Designing a minibinder against CheE

The target was the chemotaxis protein CheE from Brevundimonas, possibly a single domain of it. The site was a mostly helical surface, with hydrophobic side chains among polar and charged ones.

Target sequence: MAVVTHARRKSRLGTMIDAAGGVSVLRALAAANKNLEALKPPSLAEVARQAELMATIVPPATSTGADEDDALNHLYLACTTIIDAAGPFDLDDVCAVVRGLCDLIDASGAERPFDWRVPQVFSSSLAMMLKLDRQAPARAAVRAHLDELIASKTA

Starting 65-residue binder: MSEEELVELAQIILQAVKISPKNPEPAIPFLEELEEKLKKSNSEASKEVIKEIEKQLKELREEVS

Modelled complex:
């Protein structure tokens, strides 16, 4: 009796939710899509701005270990800012290479010093990827060379 | 892809290759392909990038051998 009563109660509740809940979900999805579309231009501008800033994130020529740590933290923040801004928008390749740069920063230390020529390369490469159509073979080629660069520095 | 975009792409790849340590194998055929495409152009920018590609290819081929 209790099992049958419980199942019937859940089945009846499911039926009562369907029509009104379905319309409310569609309205919520439409509002969410409109909000994402409004966020896309400023989010892409932020990705481009952070990619441009990477070229300026280098320690001074006479740097200390603290200066290098500050520059690495700043570069890491640029990377996480890009991932956060790009994540909702069809930019999975951008996020993937930027995650690779985060991994390189995390792997850097006394035994594996960070190569400070890398931020300029990432800055130029990300700018080219953002300019090229998502499906362009050249964009995939740029990504592949960034992946190879990361692999060569972490091997 | 426009000539200007090909020149810019080649410069980006050359930068990436110059700072990568000794992994010449995937870069050589890609730089050769870029060189062939750029040779179809007669611009001074393309000619200068071709010279840079040829210099880089020479260095990469020597490291392989």
């Amino acid at each position: 009796m209790a099992v049958v009563t419980h199942a019937r109660r859940k089945s009846r509740l499911g039926t009562m939710i369907d029509a009104a809940g379905g319309v409310s979900v569609l309205r919520a999805l439409a509002a969410a899509n409109k909000n994402l579309e409004a966020l896309k231009p400023p989010s892409l501008a932020e990705v481009a701005r952070q990619a441009e800033l990477m070229a300026t994130i280098v320690p001074p020529a006479t740097s200390t270990g603290a200066d290098e740590d500050d520059a690495l933290n700043h570069l890491y923040l640029a990377c996480t800012t890009i991932i956060d801004a790009a994540g909702p928008f069809d930019l999975d390749d951008v996020c993937a290479v930027v995650r690779g740069l985060c991994d390189l920063i995390d792997a850097s230390g006394a035994e594996r010093p960070f190569d400070w020529r890398v931020p300029q390369v990432f800055s130029s490469s990300l700018a080219m990827m953002l300019k090229l159509d998502r499906q362009a073979p050249a964009r995939a080629a740029v990504r592949a060379h960034l992946d190879e660069l990361i692999a060569s520095k972490t091997a | 892809m426009s000539e200007e975009e090909l020149v810019e792409l080649a410069q980006i790849i050359l930068q990436a290759v110059k700072i990568s340590p000794k992994n010449p194998e995937p870069a050589i055929p890609f730089l050769e392909e870029l060189e062939e495409k750029l040779k179809k152009s007669n611009s001074e920018a393309s000619k200068e990038v071709i010279k840079e590609i040829e210099k880089q290819l020479k260095e990469l081929r020597e490291e392989v051998s």

Nothing was assayed; all structures and binding effects here are computed predictions.

Initially, the binder's first helix laid Ile12, Ile13 and Ile19 against the target, and its Glu8 formed a salt bridge with target Lys131. The following loop lay near target Ser152, while Phe30, on the binder's second helix, met target Ala141 and His145. Each step edited the working design, the best so far, and was compared with it.

The first step combined Glu8Lys with Pro26Ile and underperformed in silico. The complex could not be modelled reliably, so any explanation is tentative. Lysine would replace the attraction to target Lys131 with repulsion, while losing Pro26, which had no consistent target contact, might disturb the second helix. Neither edit was kept.

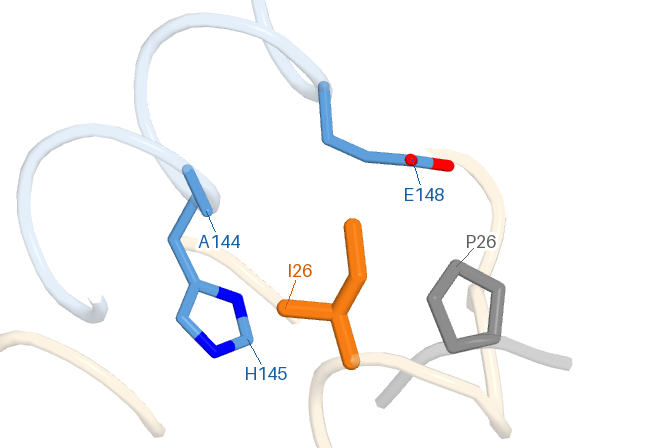
Pro26Ile near target Ala144, His145 and Glu148, with the old side chain gray, the new one orange and target residues blue. Each close-up shows one of several predicted models, with close polar atoms joined by dashes; a bond that most other predictions lack is treated as absent in the text.

Ile19Phe was predicted to be damaging and was dropped. The isoleucine had nestled among target Arg117, Val118, Val121 and Leu149, its backbone hydrogen-bonded to Lys153. With phenylalanine the binder's placement was uncertain; perhaps the ring was too bulky for that niche.

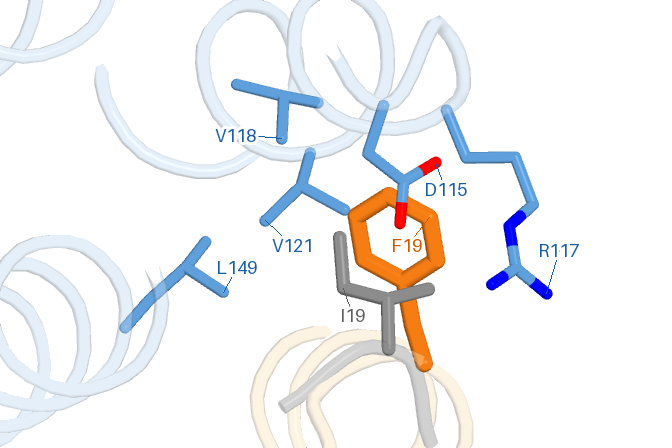
Ile19Phe with target Asp115, Arg117, Val118, Val121 and Leu149.

Pro21Asp, in the binder's loop, brought a large predicted gain and entered the working design. Proline had simply rested against target Ser152. Aspartate kept that contact, added a backbone hydrogen bond to it and formed a salt bridge with target Lys153. These interactions apparently outweighed the nearby negative charge of target Asp115.

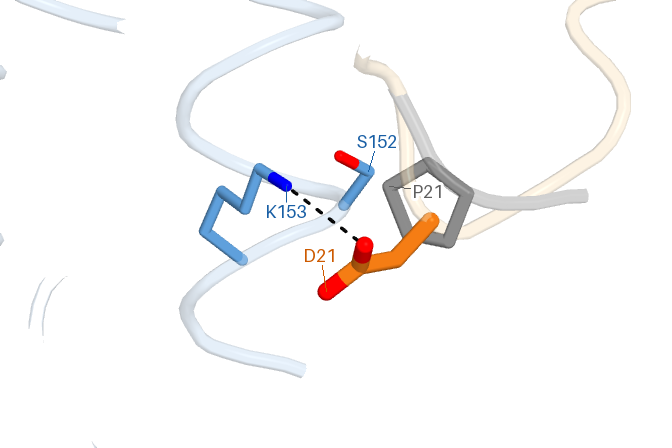
Pro21Asp with target Ser152 and Lys153.

Ala27Ser, on the second helix, was predicted to be advantageous and was also kept. Alanine had only grazed target His145, whereas the serine hydrogen-bonded to it, probably supplying a polar partner at little cost in space.

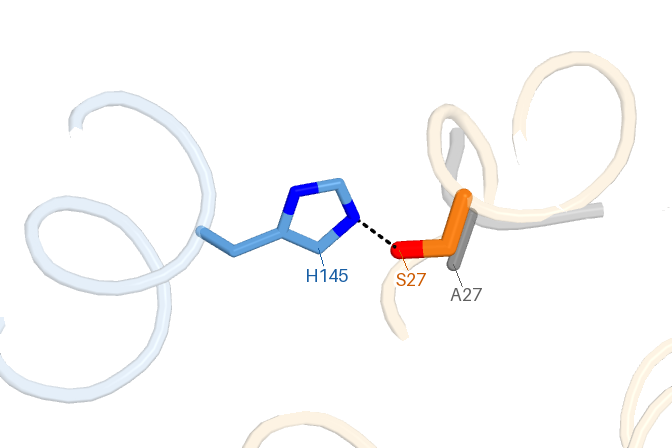
Ala27Ser with target His145.

With Glu8Arg and Ile12Ala together, the binder was predicted to bind more weakly, and both were discarded. Arginine put a positive charge beside target Lys131, where the salt bridge had been. Alanine only brushed target Ser125, whereas isoleucine had covered Ser124, Ser125 and Met128. Binder Gln15 and Ala16 gained contacts, but Phe30 lost target His145. Either edit could explain the decline.

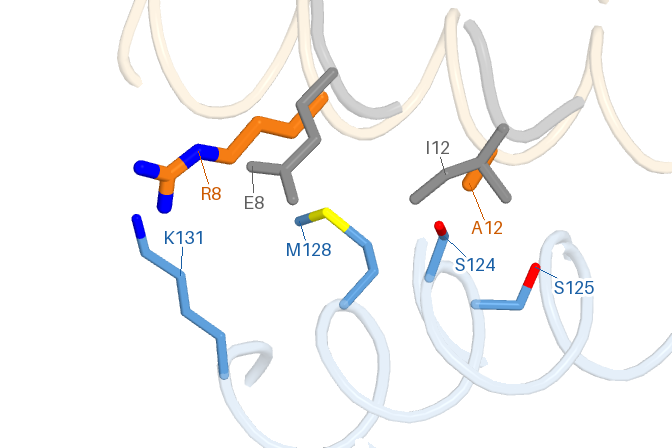
Ile12Ala and Glu8Arg with target Ser124, Ser125, Met128 and Lys131.

The pair Ala16Ile and Lys22Gly outperformed the working design in silico and was carried forward. On the first helix, Ala16 had scarcely reached target Val121, His145 and Leu149; isoleucine pressed against these and Leu146, and binder Ile12 now reached target Val142. In the loop, glycine largely gave up the lysine's contact with target Ser152, and binder Ser20 lost its hydrogen bond to that residue. Filling a hydrophobic hollow is the plausible benefit, although the edits were not tested apart.

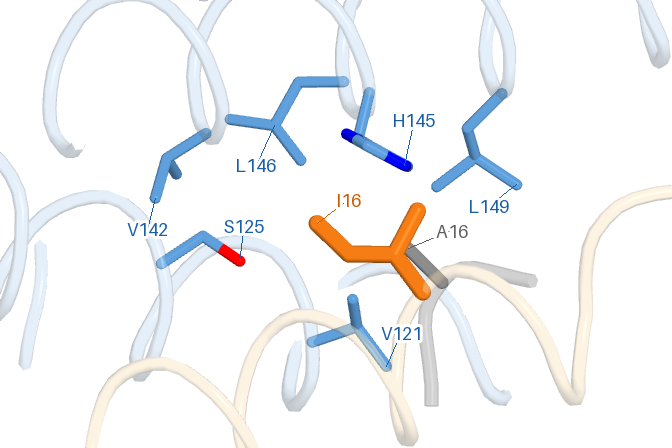
Ala16Ile with target Val121, Ser125, Val142, His145, Leu146 and Leu149.

Ile12Met gave a predicted loss, so isoleucine stayed. Methionine touched the same target residues, Ser124, Ser125, Met128 and Val142, while binder Leu9 replaced Glu8 against Met128. The contacts do not explain the result, though a more flexible chain may cost more to hold still.

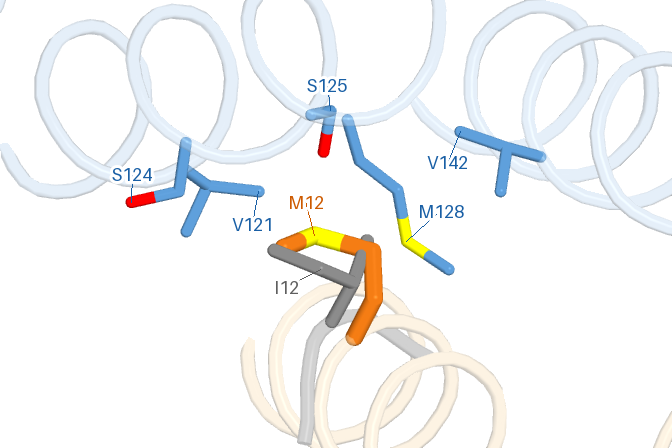
Ile12Met with target Val121, Ser124, Ser125, Met128 and Val142.

Ile16Arg was predicted to be severely damaging and was rejected. Arginine hydrogen-bonded to target His145 and still touched Leu149, but lost Val121 and Leu146, and binder Ile12 and Ile13 both came away from target Val142. Binder Ser20 regained its bond to target Ser152, yet this apparently could not offset a charge in a hydrophobic hollow.

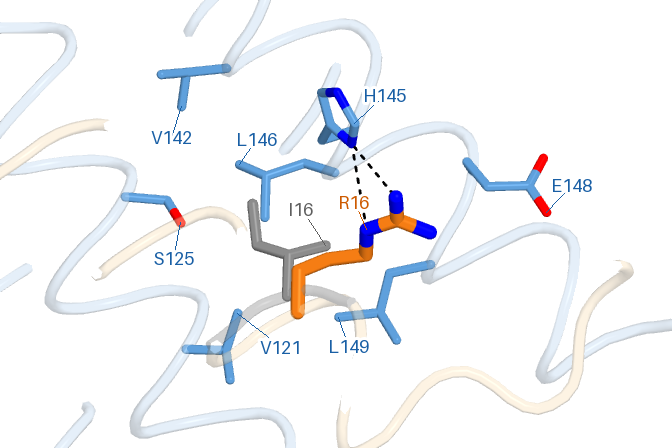
Ile16Arg with target Val121, Ser125, Val142, His145, Leu146, Glu148 and Leu149.

A large predicted loss followed Phe30Glu, which was not retained. The ring had covered target Ala141 and His145; glutamate hydrogen-bonded to the histidine but left the alanine. Binder Met1, Ile12 and Asp21 also lost contacts, suggesting that the ring helped seat the whole binder.

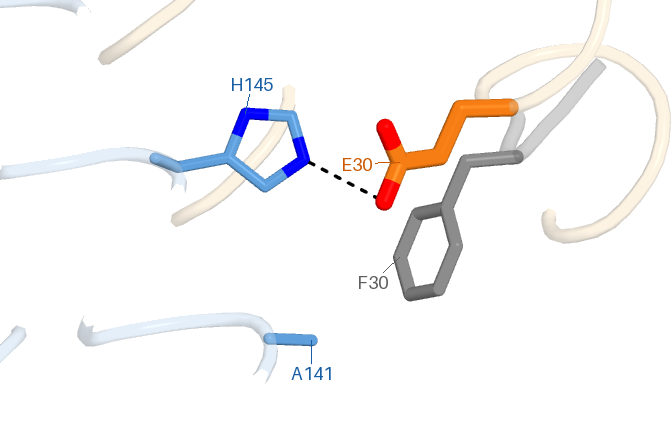
Phe30Glu with target Ala141 and His145.

Leu9Phe with Lys55Glu was predicted to bind more tightly and became the working design. On the first helix, Leu9 had met only target Ala138, whereas phenylalanine spread across Ala138, Ala141 and Val142, as binder Met1 lost its contact with Ala138. Position 55, on the third helix, had no lasting target contact before or after. The broader hydrophobic coverage seems the likelier cause, but an effect of the charge reversal cannot be excluded.

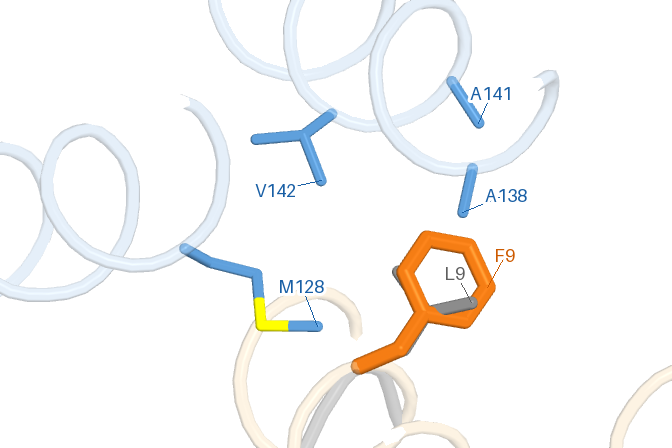
Leu9Phe with target Met128, Ala138, Ala141 and Val142.

Phe9Met underperformed in silico, leaving phenylalanine in place. Methionine held target Ala138 and Val142 but missed Ala141; binder Ile12 also lost target Val142, and binder Gln15 lost target Val121. This patch seemed to suit a broad, rigid ring better than a slender chain.

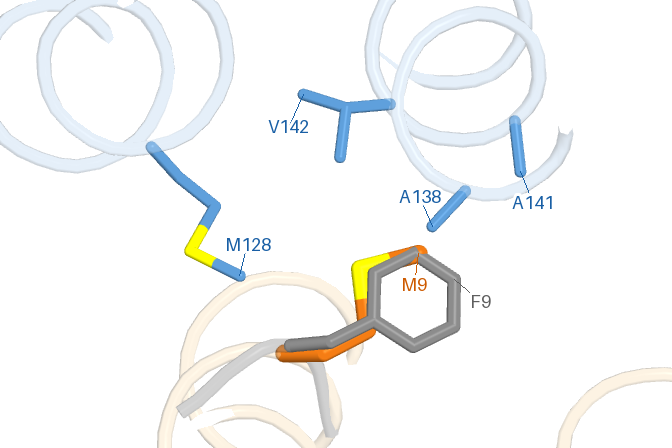
Phe9Met with target Met128, Ala138, Ala141 and Val142.

For Ile12His, the predicted loss was large, and the edit was set aside. Histidine retained the isoleucine's neighbors and added hydrogen bonds to target Ser125, including its backbone, while binder Gln15 slipped off target Val121. The new bonds probably failed to repay the burial of a polar ring beside target Met128 and Val142.

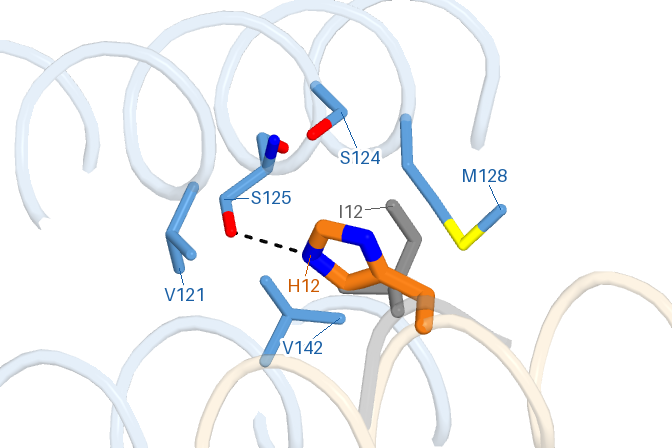
Ile12His with target Val121, Ser124, Ser125, Met128 and Val142.

Val17Ala combined with Asp21Pro was predicted to bind much more weakly, and neither was adopted. Alanine gave up the valine's marginal contact with target His145. Proline touched target Ser152 and Lys153 but made neither the hydrogen bond nor the salt bridge, and binder Gln15 and Ile16 lost target Val121. The earlier gain from Pro21Asp alone points to this reversal, though Val17Ala may have contributed.

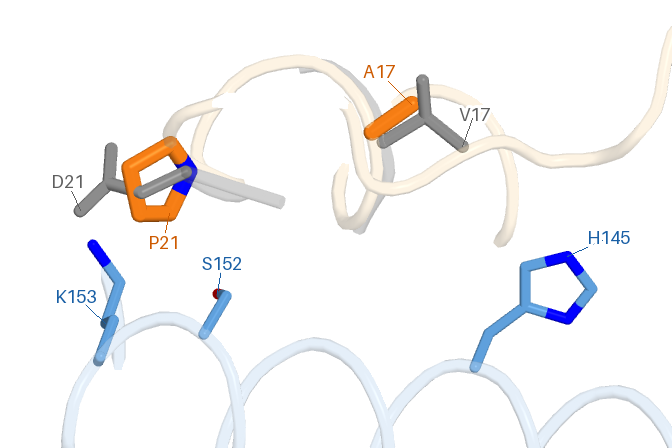
Asp21Pro and Val17Ala with target His145, Ser152 and Lys153.

Gly22Ala was predicted to be tolerated, with no clear change, so glycine remained. Both residues only skimmed target Glu148 and Ser152, suggesting that a methyl group mattered little at this point in the loop.

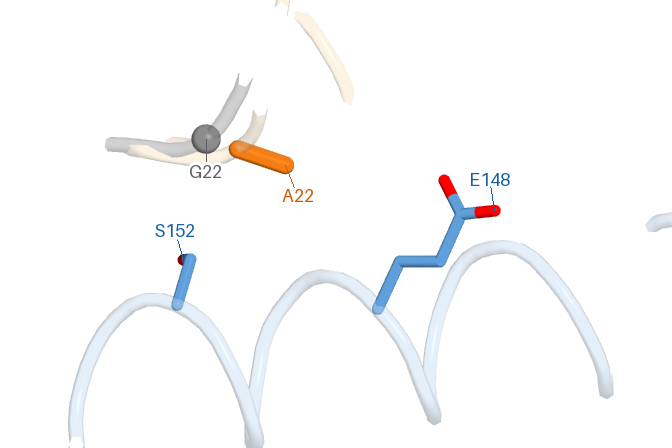
Gly22Ala with target Glu148 and Ser152.

Ile16Val performed about equally in silico and did not displace isoleucine. Valine kept target Val121, His145 and Leu149 but fell short of Leu146, while binder Met1 returned to target Ala138. A smaller branched hydrophobe apparently filled the hollow adequately.

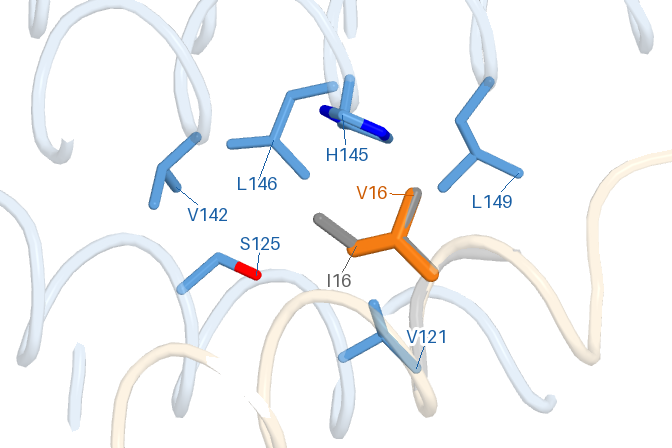
Ile16Val with target Val121, Ser125, Val142, His145, Leu146 and Leu149.

Glu5Met was predicted to be neutral and was not taken up. Glutamate, early in the first helix, had been only just within reach of target Met128 and Lys131. Methionine lay against Met128 and Leu132, but this extra contact at the periphery brought no evident benefit.

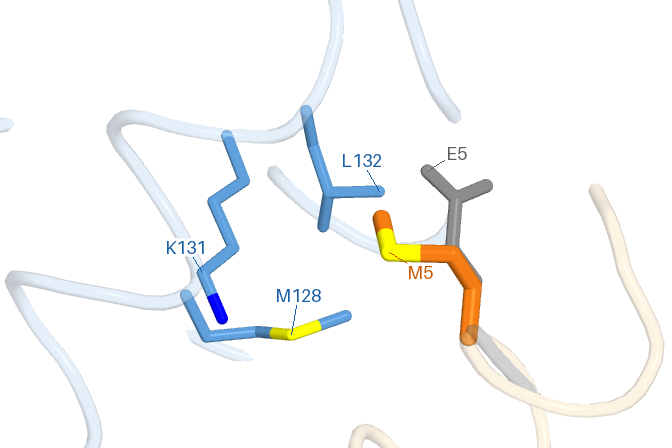
Glu5Met with target Met128, Lys131 and Leu132.

The best design overall carried Leu9Phe, Ala16Ile, Pro21Asp, Lys22Gly, Ala27Ser and Lys55Glu. It far outperformed the starting binder in silico, and its interface was modelled with confidence.

Final sequence: MSEEELVEFAQIILQIVKISDGNPEPSIPFLEELEEKLKKSNSEASKEVIKEIEEQLKELREEVS

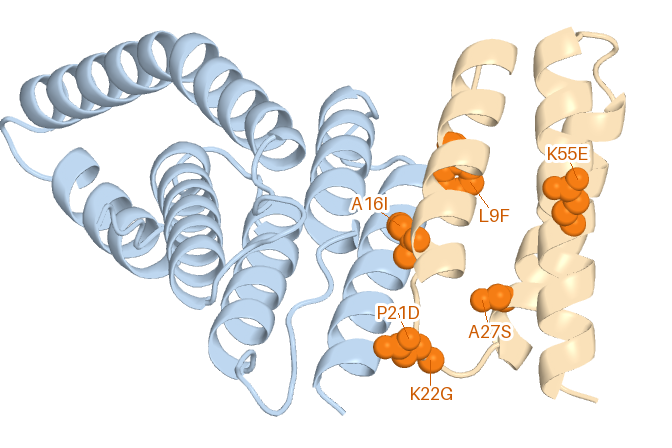
The final complex, with the target pale blue, the binder pale orange and side chains that differ from the start as orange spheres.

Against CheE, the predictions favor a hydrophobic stripe along the binder's first helix: phenylalanine at 9 over target Ala138, Ala141 and Val142; isoleucine at 12 against Met128; isoleucine or valine at 16 between Val121 and Leu149; and isoleucine at 19 beside Val118. Binder Ile13 and Phe30 complete the cover around target His145, for which a small polar partner, serine at 27, is favored. Acidic side chains suit the flanking target lysines, with binder Asp21 facing Lys153 and, less certainly, Glu8 facing Lys131.

The predictions argue against putting arginine at binder position 16, histidine at 12 or glutamate at 30, even though each offers hydrogen bonding. They also disfavor methionine at 9 or 12, proline at 21 and, more tentatively, an aromatic ring at 19 or a positive charge at 8.